Designing a minibinder for a GST N-terminal domain-containing protein

This site posed a problem of mixed chemistry. A tryptophan, a cysteine, a proline and a tyrosine lay beside a glutamate, an arginine and a methionine, so a binder faced rings, sulfur-containing side chains and both signs of charge within one short stretch of loop and helix. The target was a GST N-terminal domain-containing protein from Gammaproteobacteria, or possibly one domain of it.

Target sequence: MSLFDWLKGAENEPAPVVDSVDKLAFYQRAWCPYCERVKMVIGELELDIRECDTNEPEHLQALMAGGGQRMVPCLRIEPEPGQYFWLYESADIIAYLRRHFGADK

Starting binder, 73 residues: SPVRERLDMFERAFRAGAPADLIYAFFVVMLRGARQGEASKDHVREFLRIYRENIRYAGMEKIIRELIEILAQ

The predicted pose of the binder on its target:
Amino acid sequence: MSLFDWLKGAENEPAPVVDSVDKLAFYQRAWCPYCERVKMVIGELELDIRECDTNEPEHLQALMAGGGQRMVPCLRIEPEPGQYFWLYESADIIAYLRRHFGADK
Amino acid sequence: SPVRERLDMFERAFRAGAPADLIYAFFVVMLRGARQGEASKDHVREFLRIYRENIRYAGMEKIIRELIEILAQ
Repeated sequence: MSLFDWLKGAENEPAPVVDSVDKLAFYQRAWCPYCERVKMVIGELELDIRECDTNEPEHLQALMAGGGQRMVPCLRIEPEPGQYFWLYESADIIAYLRRHFGADK
Repeated sequence: SPVRERLDMFERAFRAGAPADLIYAFFVVMLRGARQGEASKDHVREFLRIYRENIRYAGMEKIIRELIEILAQ
């Protein structure tokens, strides 16, 4: 493991790959253009992803406790039952969805 | 206010040359807010004024027309 790999691993853990949208939850809220950006891609790819509105206290609490930040959009990924990876940043979420759920592969 | 904050975000993103899909997403959020009474006509006018300063995106014509129609009501 190189120093660059170590630094990269500590700061940029790769999002786990899952095989079904049932293992995804999209955390979002109203008045959020970056959330809308992601929603447009979800619609383009025809994905039925559960949406969690962070105006609801239970969803905000889960986001803060698990993801560590109250920011949206955030994609919660569940590779194993009860184990979550919290992917922030609309561009990163979009890239993940296109890479792993894009129509042509 | 949430609307003022979003106008400030829009101005910064627009002037920085944000991707067209993000700019369109700002239009969608503003239009929804205006239709629901959450954004005032003054907010819509300011949003359109910012966009007019440097129009460089294709495909916004229909949503711009919808915002202008709200101002005419």

All structures and effects on binding were computed, and none was measured.

In the starting model, the binder's first helix placed V3 and R6 against W31, in a target loop, and M9 against target Y34. Its second helix lay along the target helix bearing P33, Y34, E36, R37 and M40, with salt bridges from binder D21 to target R37 and from binder R32 to target E36. The binder loop that followed met W31 through E38 and A39. Each trial was compared with the parent sequence, meaning the best design up to that point.

Trial 1. R6T and A13E changed the binder's first helix. R6 had rested on target W31 and P33 and hydrogen-bonded to the W31 backbone, while A13 had no lasting target contact. The pair was likely an improvement in predicted binding, and both edits entered the parent sequence. T6 kept only the packing on W31, E13 formed a hydrogen bond to target Y34, and binder P2 and M30 also came against W31. A carboxylate suits a tyrosine hydroxyl, which may explain the gain, but neither edit was tested alone.

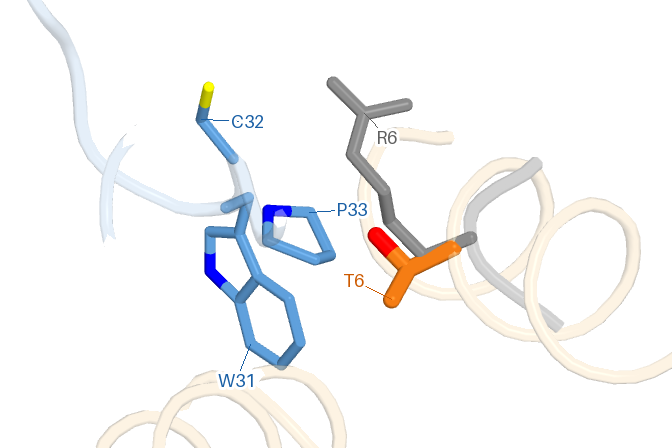
R6T beside target W31, C32 and P33, with the old side chain in gray, the new one in orange and target residues in blue. Here and below, any dashes link polar atoms that lie close in one sampled model; the discussion ignores those that don't recur across predictions.

Trial 2. F26W and V29M enlarged two residues of the binder's second helix, where F26 had touched target P33 and V29 had touched W31, P33 and E36. In predicted binding, the variant was inferior to the parent sequence and was set aside. W26 still met P33, and M29 added target C32. Binder T6 gained a hydrogen bond to the W31 backbone, but E13 lost its bond to Y34, A25 its packing on R37, and E38 its packing on W31. The added bulk may have shifted the binder on the site.

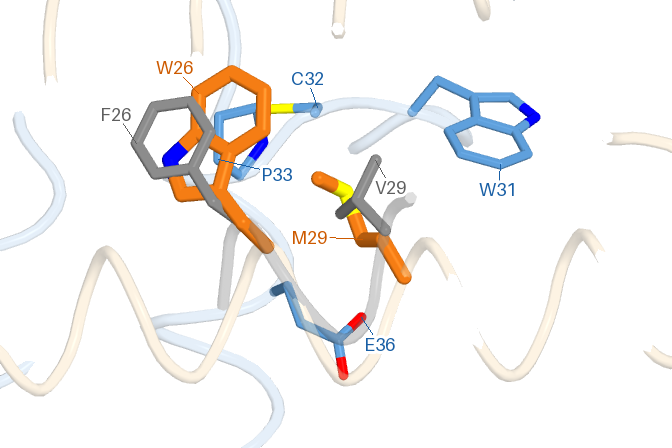
V29M and F26W with target W31, C32, P33 and E36.

Trial 3. E13W and V29W put a tryptophan in each of the binder's first two helices. E13 had hydrogen-bonded to target Y34, and V29 had sat against W31, P33 and E36. Modeling suggested that the pair greatly loosened binding, and it was dropped. No reliable bound arrangement emerged, so no new contacts could be read. Loss of the carboxylate, crowding at position 29, or both could have been responsible.

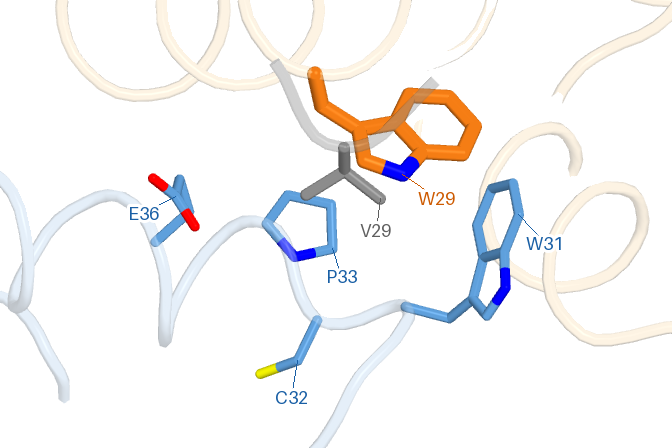
V29W laid onto the parent sequence's pose, with target W31, C32, P33 and E36.

Trial 4. D21Y replaced the aspartate early in the binder's second helix that had packed against target R37 and formed a salt bridge with it. The computed verdict on binding was unfavorable, so D21 stayed. Y21 still lay against R37, but without the salt bridge. Binder V28 gained contact with target M40, while L22 lost target P33. A neutral ring was probably a poor substitute for a negative charge beside arginine.

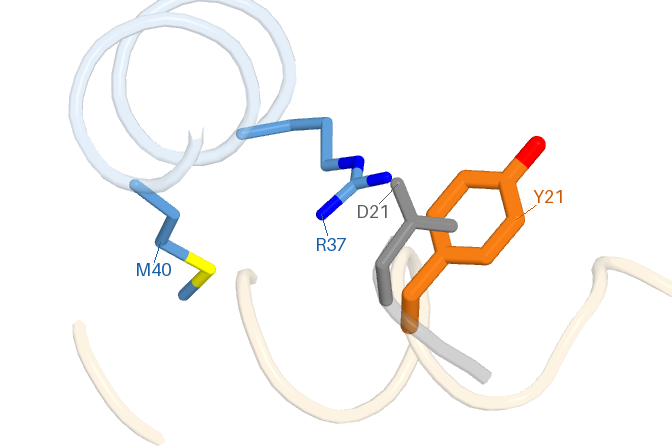
D21Y with target R37 and M40.

Trial 5. V29F changed only the binder's second-helix valine that had nestled among target W31, P33 and E36. The edit was predicted to be a large setback and was not kept. The binder could no longer be placed on the target with confidence. Together with the methionine and tryptophan variants, this suggested that the space suited a compact side chain and had little room for more.

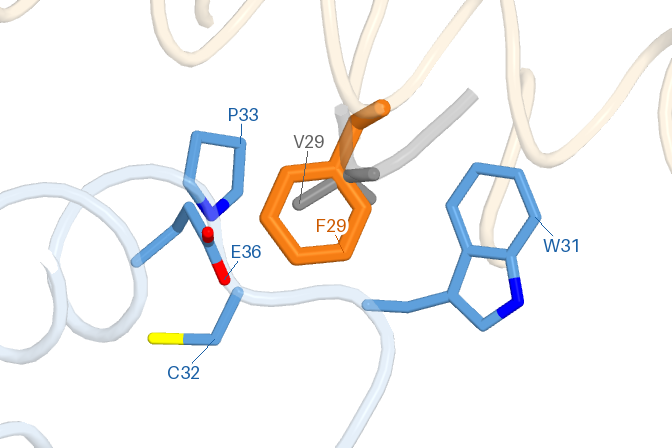
V29F with target W31, C32, P33 and E36.

Trial 6. A25V added two methyl groups to a binder alanine in the second helix that had touched target P33, E36 and R37. The variant was expected to bind far less well than the parent sequence, which stood unchanged. Its position on the target was too uncertain to interpret. Alanine lets helices approach closely, and a branched side chain here may have held them apart.

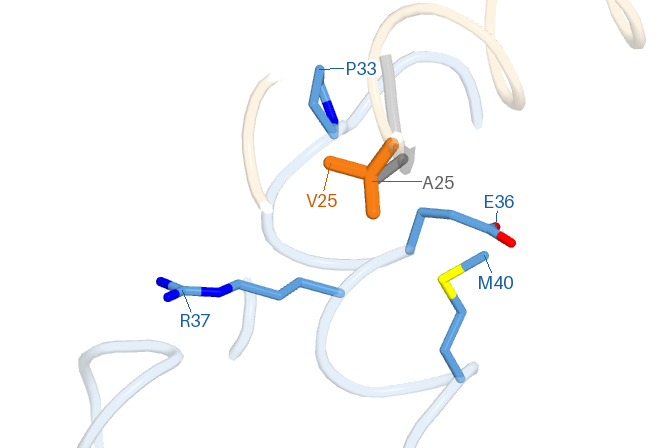
A25V with target P33, E36, R37 and M40.

Trial 7. V3L and D21E each added one carbon. Binder V3, in the first helix, had touched target W31, and D21, in the second, had paired with target R37. The modeled complex pointed to looser binding, and neither edit was retained. L3 still met W31, but E21 only grazed R37 and M40, with no salt bridge, and binder L22 lost target P33. The ion pair may have depended on aspartate's length as well as its charge, although V3L could have contributed to the decline.

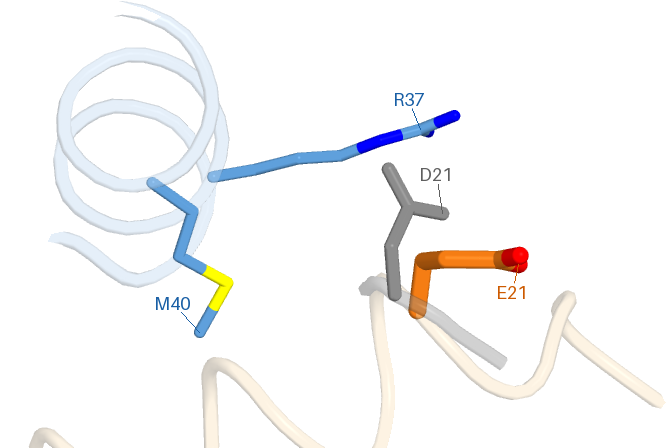
D21E with target R37 and M40.

Trial 8. F26W was combined with E38F. Binder F26 had leaned on target P33 from the second helix, while E38, in the following loop, had both packed against and hydrogen-bonded to target W31. The binding prediction was unfavorable, and the pair was discarded. W26 reached target Y34 as well as P33. F38 stayed against W31 without the hydrogen bond, and binder P2 lost W31. Removing a polar partner for the tryptophan was a plausible cost, but it could not be separated from the larger ring at position 26.

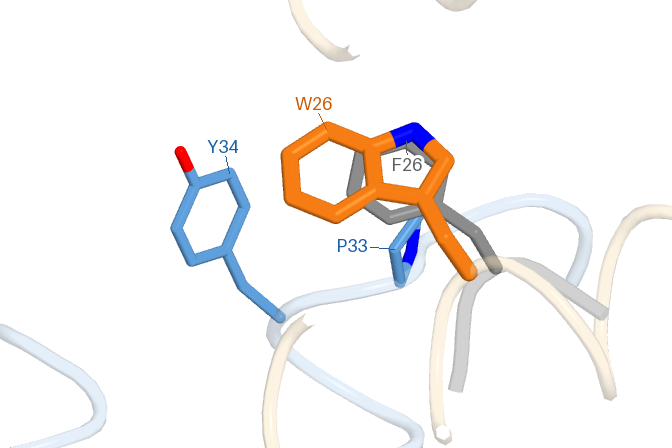
F26W with target P33 and Y34.

Trial 9. A25L put a longer side chain on the binder's second helix, where alanine had faced target P33, E36 and R37. This was likely a major setback for modeled binding, so A25 remained. The prediction gave no trustworthy placement of the binder. Leucine is comfortable in helices, so its similarity in outcome to valine implicated size more than helix preference.

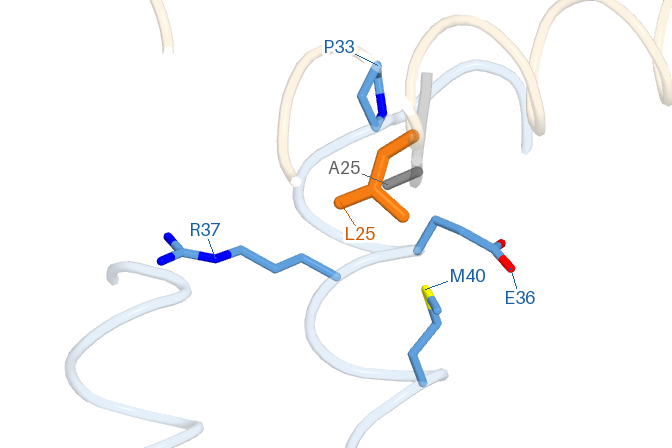
A25L with target P33, E36, R37 and M40.

Trial 10. G33A added a methyl group late in the binder's second helix, where glycine had only brushed target W31. The edit left predicted binding inferior to that of the parent sequence and was not adopted. A33 packed against W31, but binder M30 and A39 both ceased to. The methyl group may have filled space that the indole ring needed in order to settle among its other neighbors.

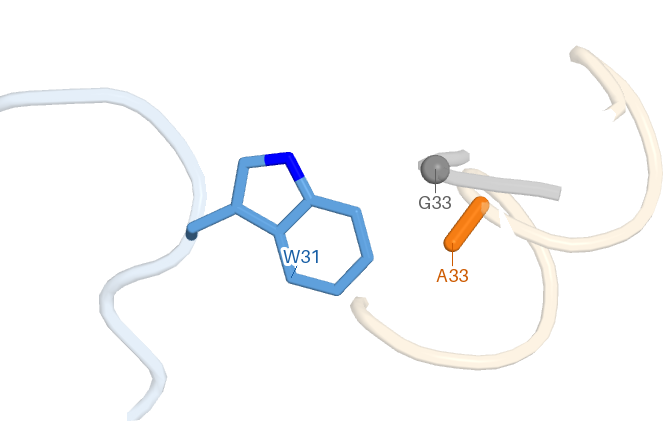
G33A with target W31.

Trial 11. L22F replaced a leucine of the binder's second helix that had spanned target P33, Y34 and R37. The model suggested much weaker binding, and the leucine was kept. F22 touched the same three residues, but binder E13 lost its hydrogen bond to Y34, and D21 and A25 lost their packing on R37. A flat, rigid ring apparently fitted here only at the expense of surrounding contacts.

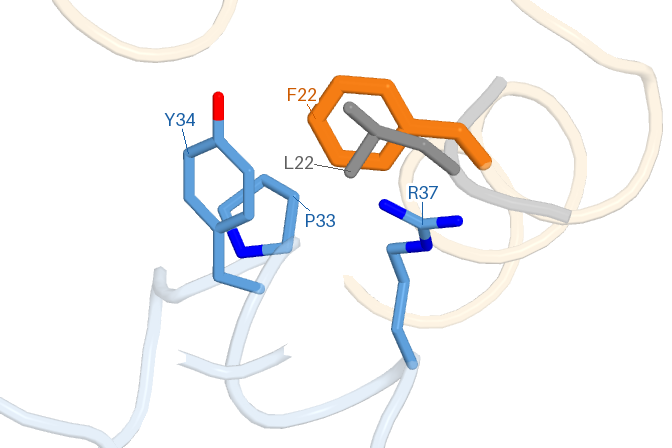
L22F with target P33, Y34 and R37.

Trial 12. P19A and L22W came together. Binder P19, in the loop before the second helix, had made only glancing contact with target R37, while L22 had covered P33, Y34 and R37. The computed verdict was unfavorable, and both edits were left behind. A19 made no persistent contact, and W22 kept leucine's partners while the same neighboring contacts vanished as with phenylalanine. Aromatic shape again seemed a poor fit. The contacts did not explain why this variant suffered less despite its larger ring.

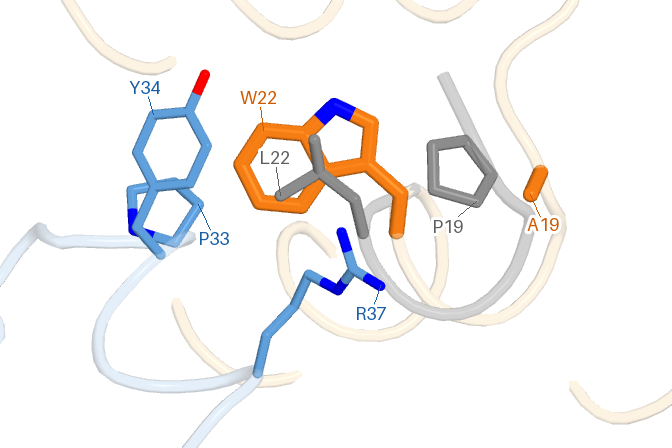
L22W and P19A with target P33, Y34 and R37.

Trial 13. I55R exchanged a hydrophobic residue for a charged one in a binder loop, at a position with no stable contact with the target. It was predicted to be a large improvement and joined the parent sequence. R55 made no stable contact either, so the interface offered no direct explanation. Arginine may have suited the loop's surroundings better or supported the binder's fold.

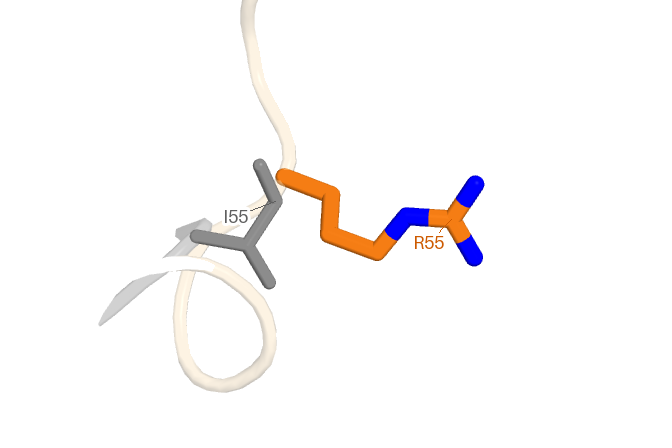
I55R, with no target residue near enough to be drawn.

Trial 14. V3I slightly enlarged the valine in the binder's first helix that had rested on target W31. In expected binding, the variant was on par with the parent sequence, which kept its valine. I3 likewise rested on W31. Both side chains are branched and nonpolar, and the extra carbon seemed to be accommodated without adding anything useful.

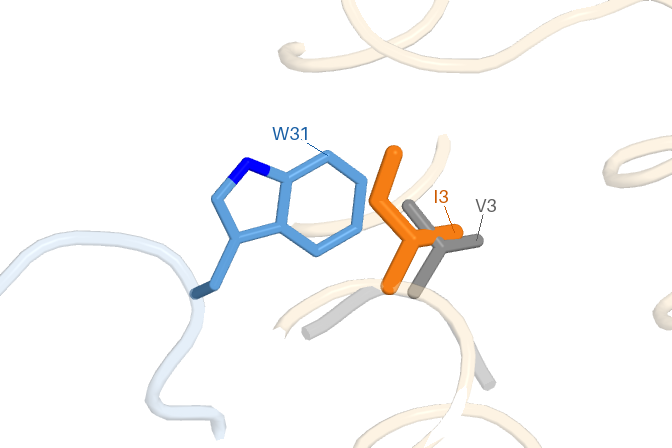
V3I with target W31.

Trial 15. L22K and F26I altered successive turns of the binder's second helix. Both original residues had touched target P33, and L22 had also met Y34 and R37. Modeling indicated far looser binding, so the pair was rejected. The complex had no dependable geometry. Lysine could have brought a positive charge into a nonpolar patch near R37, and isoleucine removed a ring from beside the proline, but their shares of the loss were unknown.

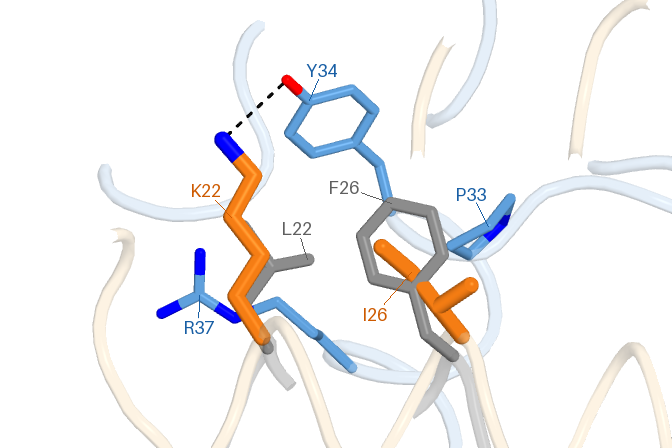
L22K and F26I with target P33, Y34 and R37.

Trial 16. I68E placed a negative charge in the binder's fourth helix, where isoleucine had made no sustained target contact. The predicted effect on binding was favorable, and the edit was carried into the parent sequence. E68 also lacked a target partner, leaving the gain unexplained by contacts. An indirect effect on the binder's fold or overall charge was possible.

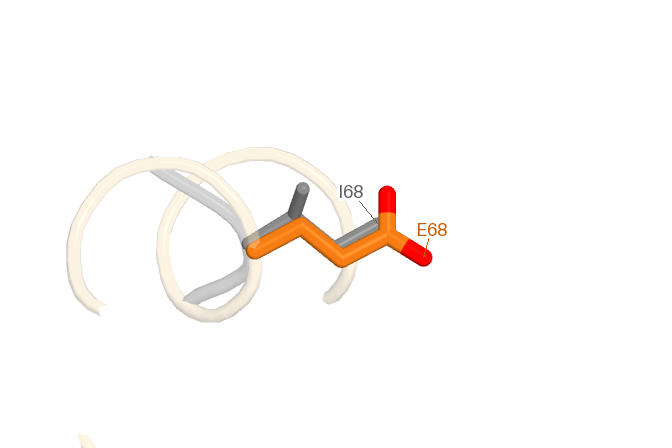
I68E, with no target residue close enough to appear.

Trial 17. E13D shortened the glutamate in the binder's first helix that had hydrogen-bonded to target Y34 and by now also packed against it. The edit was likely a wash for computed binding, and E13 stayed. D13 kept the hydrogen bond but lost the packing, which suggested that the carboxylate mattered more than the length of the chain carrying it.

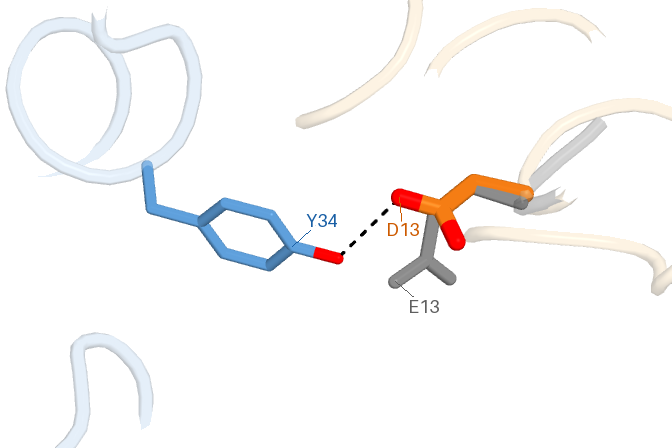
E13D with target Y34.

The best design of the series was that of trial 16, carrying R6T, A13E, I55R and I68E. It was predicted to bind far better than the starting binder, and its interface was modeled with confidence.

Final binder: SPVRETLDMFEREFRAGAPADLIYAFFVVMLRGARQGEASKDHVREFLRIYRENRRYAGMEKIIRELEEILAQ

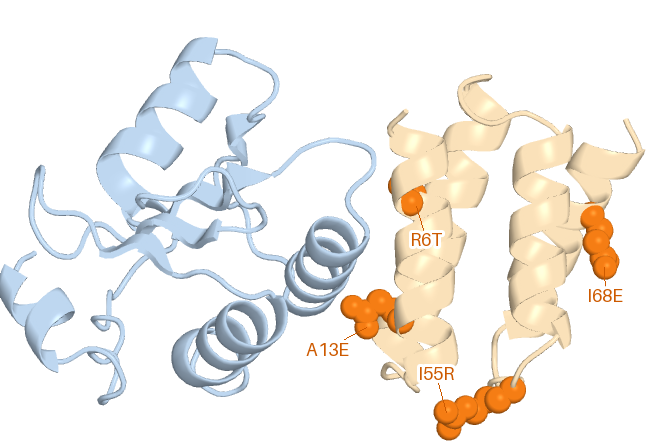
The whole final complex, with the target in pale blue, the binder in pale orange and the side chains changed by R6T, A13E, I55R and I68E as orange spheres.

The predictions favored a binder whose second helix fitted closely around target P33, with alanine at binder position 25, a compact valine at 29 and an aliphatic leucine at 22. Phenylalanine remained at 26, although its replacements were tested only in pairs. Around this center, binder Y24 covered target M40, V28 and R32 met target E36, and a short, acidic D21 paired with target R37. Target Y34 was met by binder M9 and by an acid of either length at 13.

Target W31 was best served by a cluster of binder residues: P2, valine or isoleucine at 3, T6, V29, M30, A39 and the hydrogen-bonding E38, with glycine at 33 apparently leaving room. Away from the interface, the predictions preferred arginine at 55 and glutamate at 68 to isoleucine. They disfavored added bulk at 25, 29 and 33, aromatic rings at 22, and variants that gave up the polar contacts to target W31, Y34 or R37.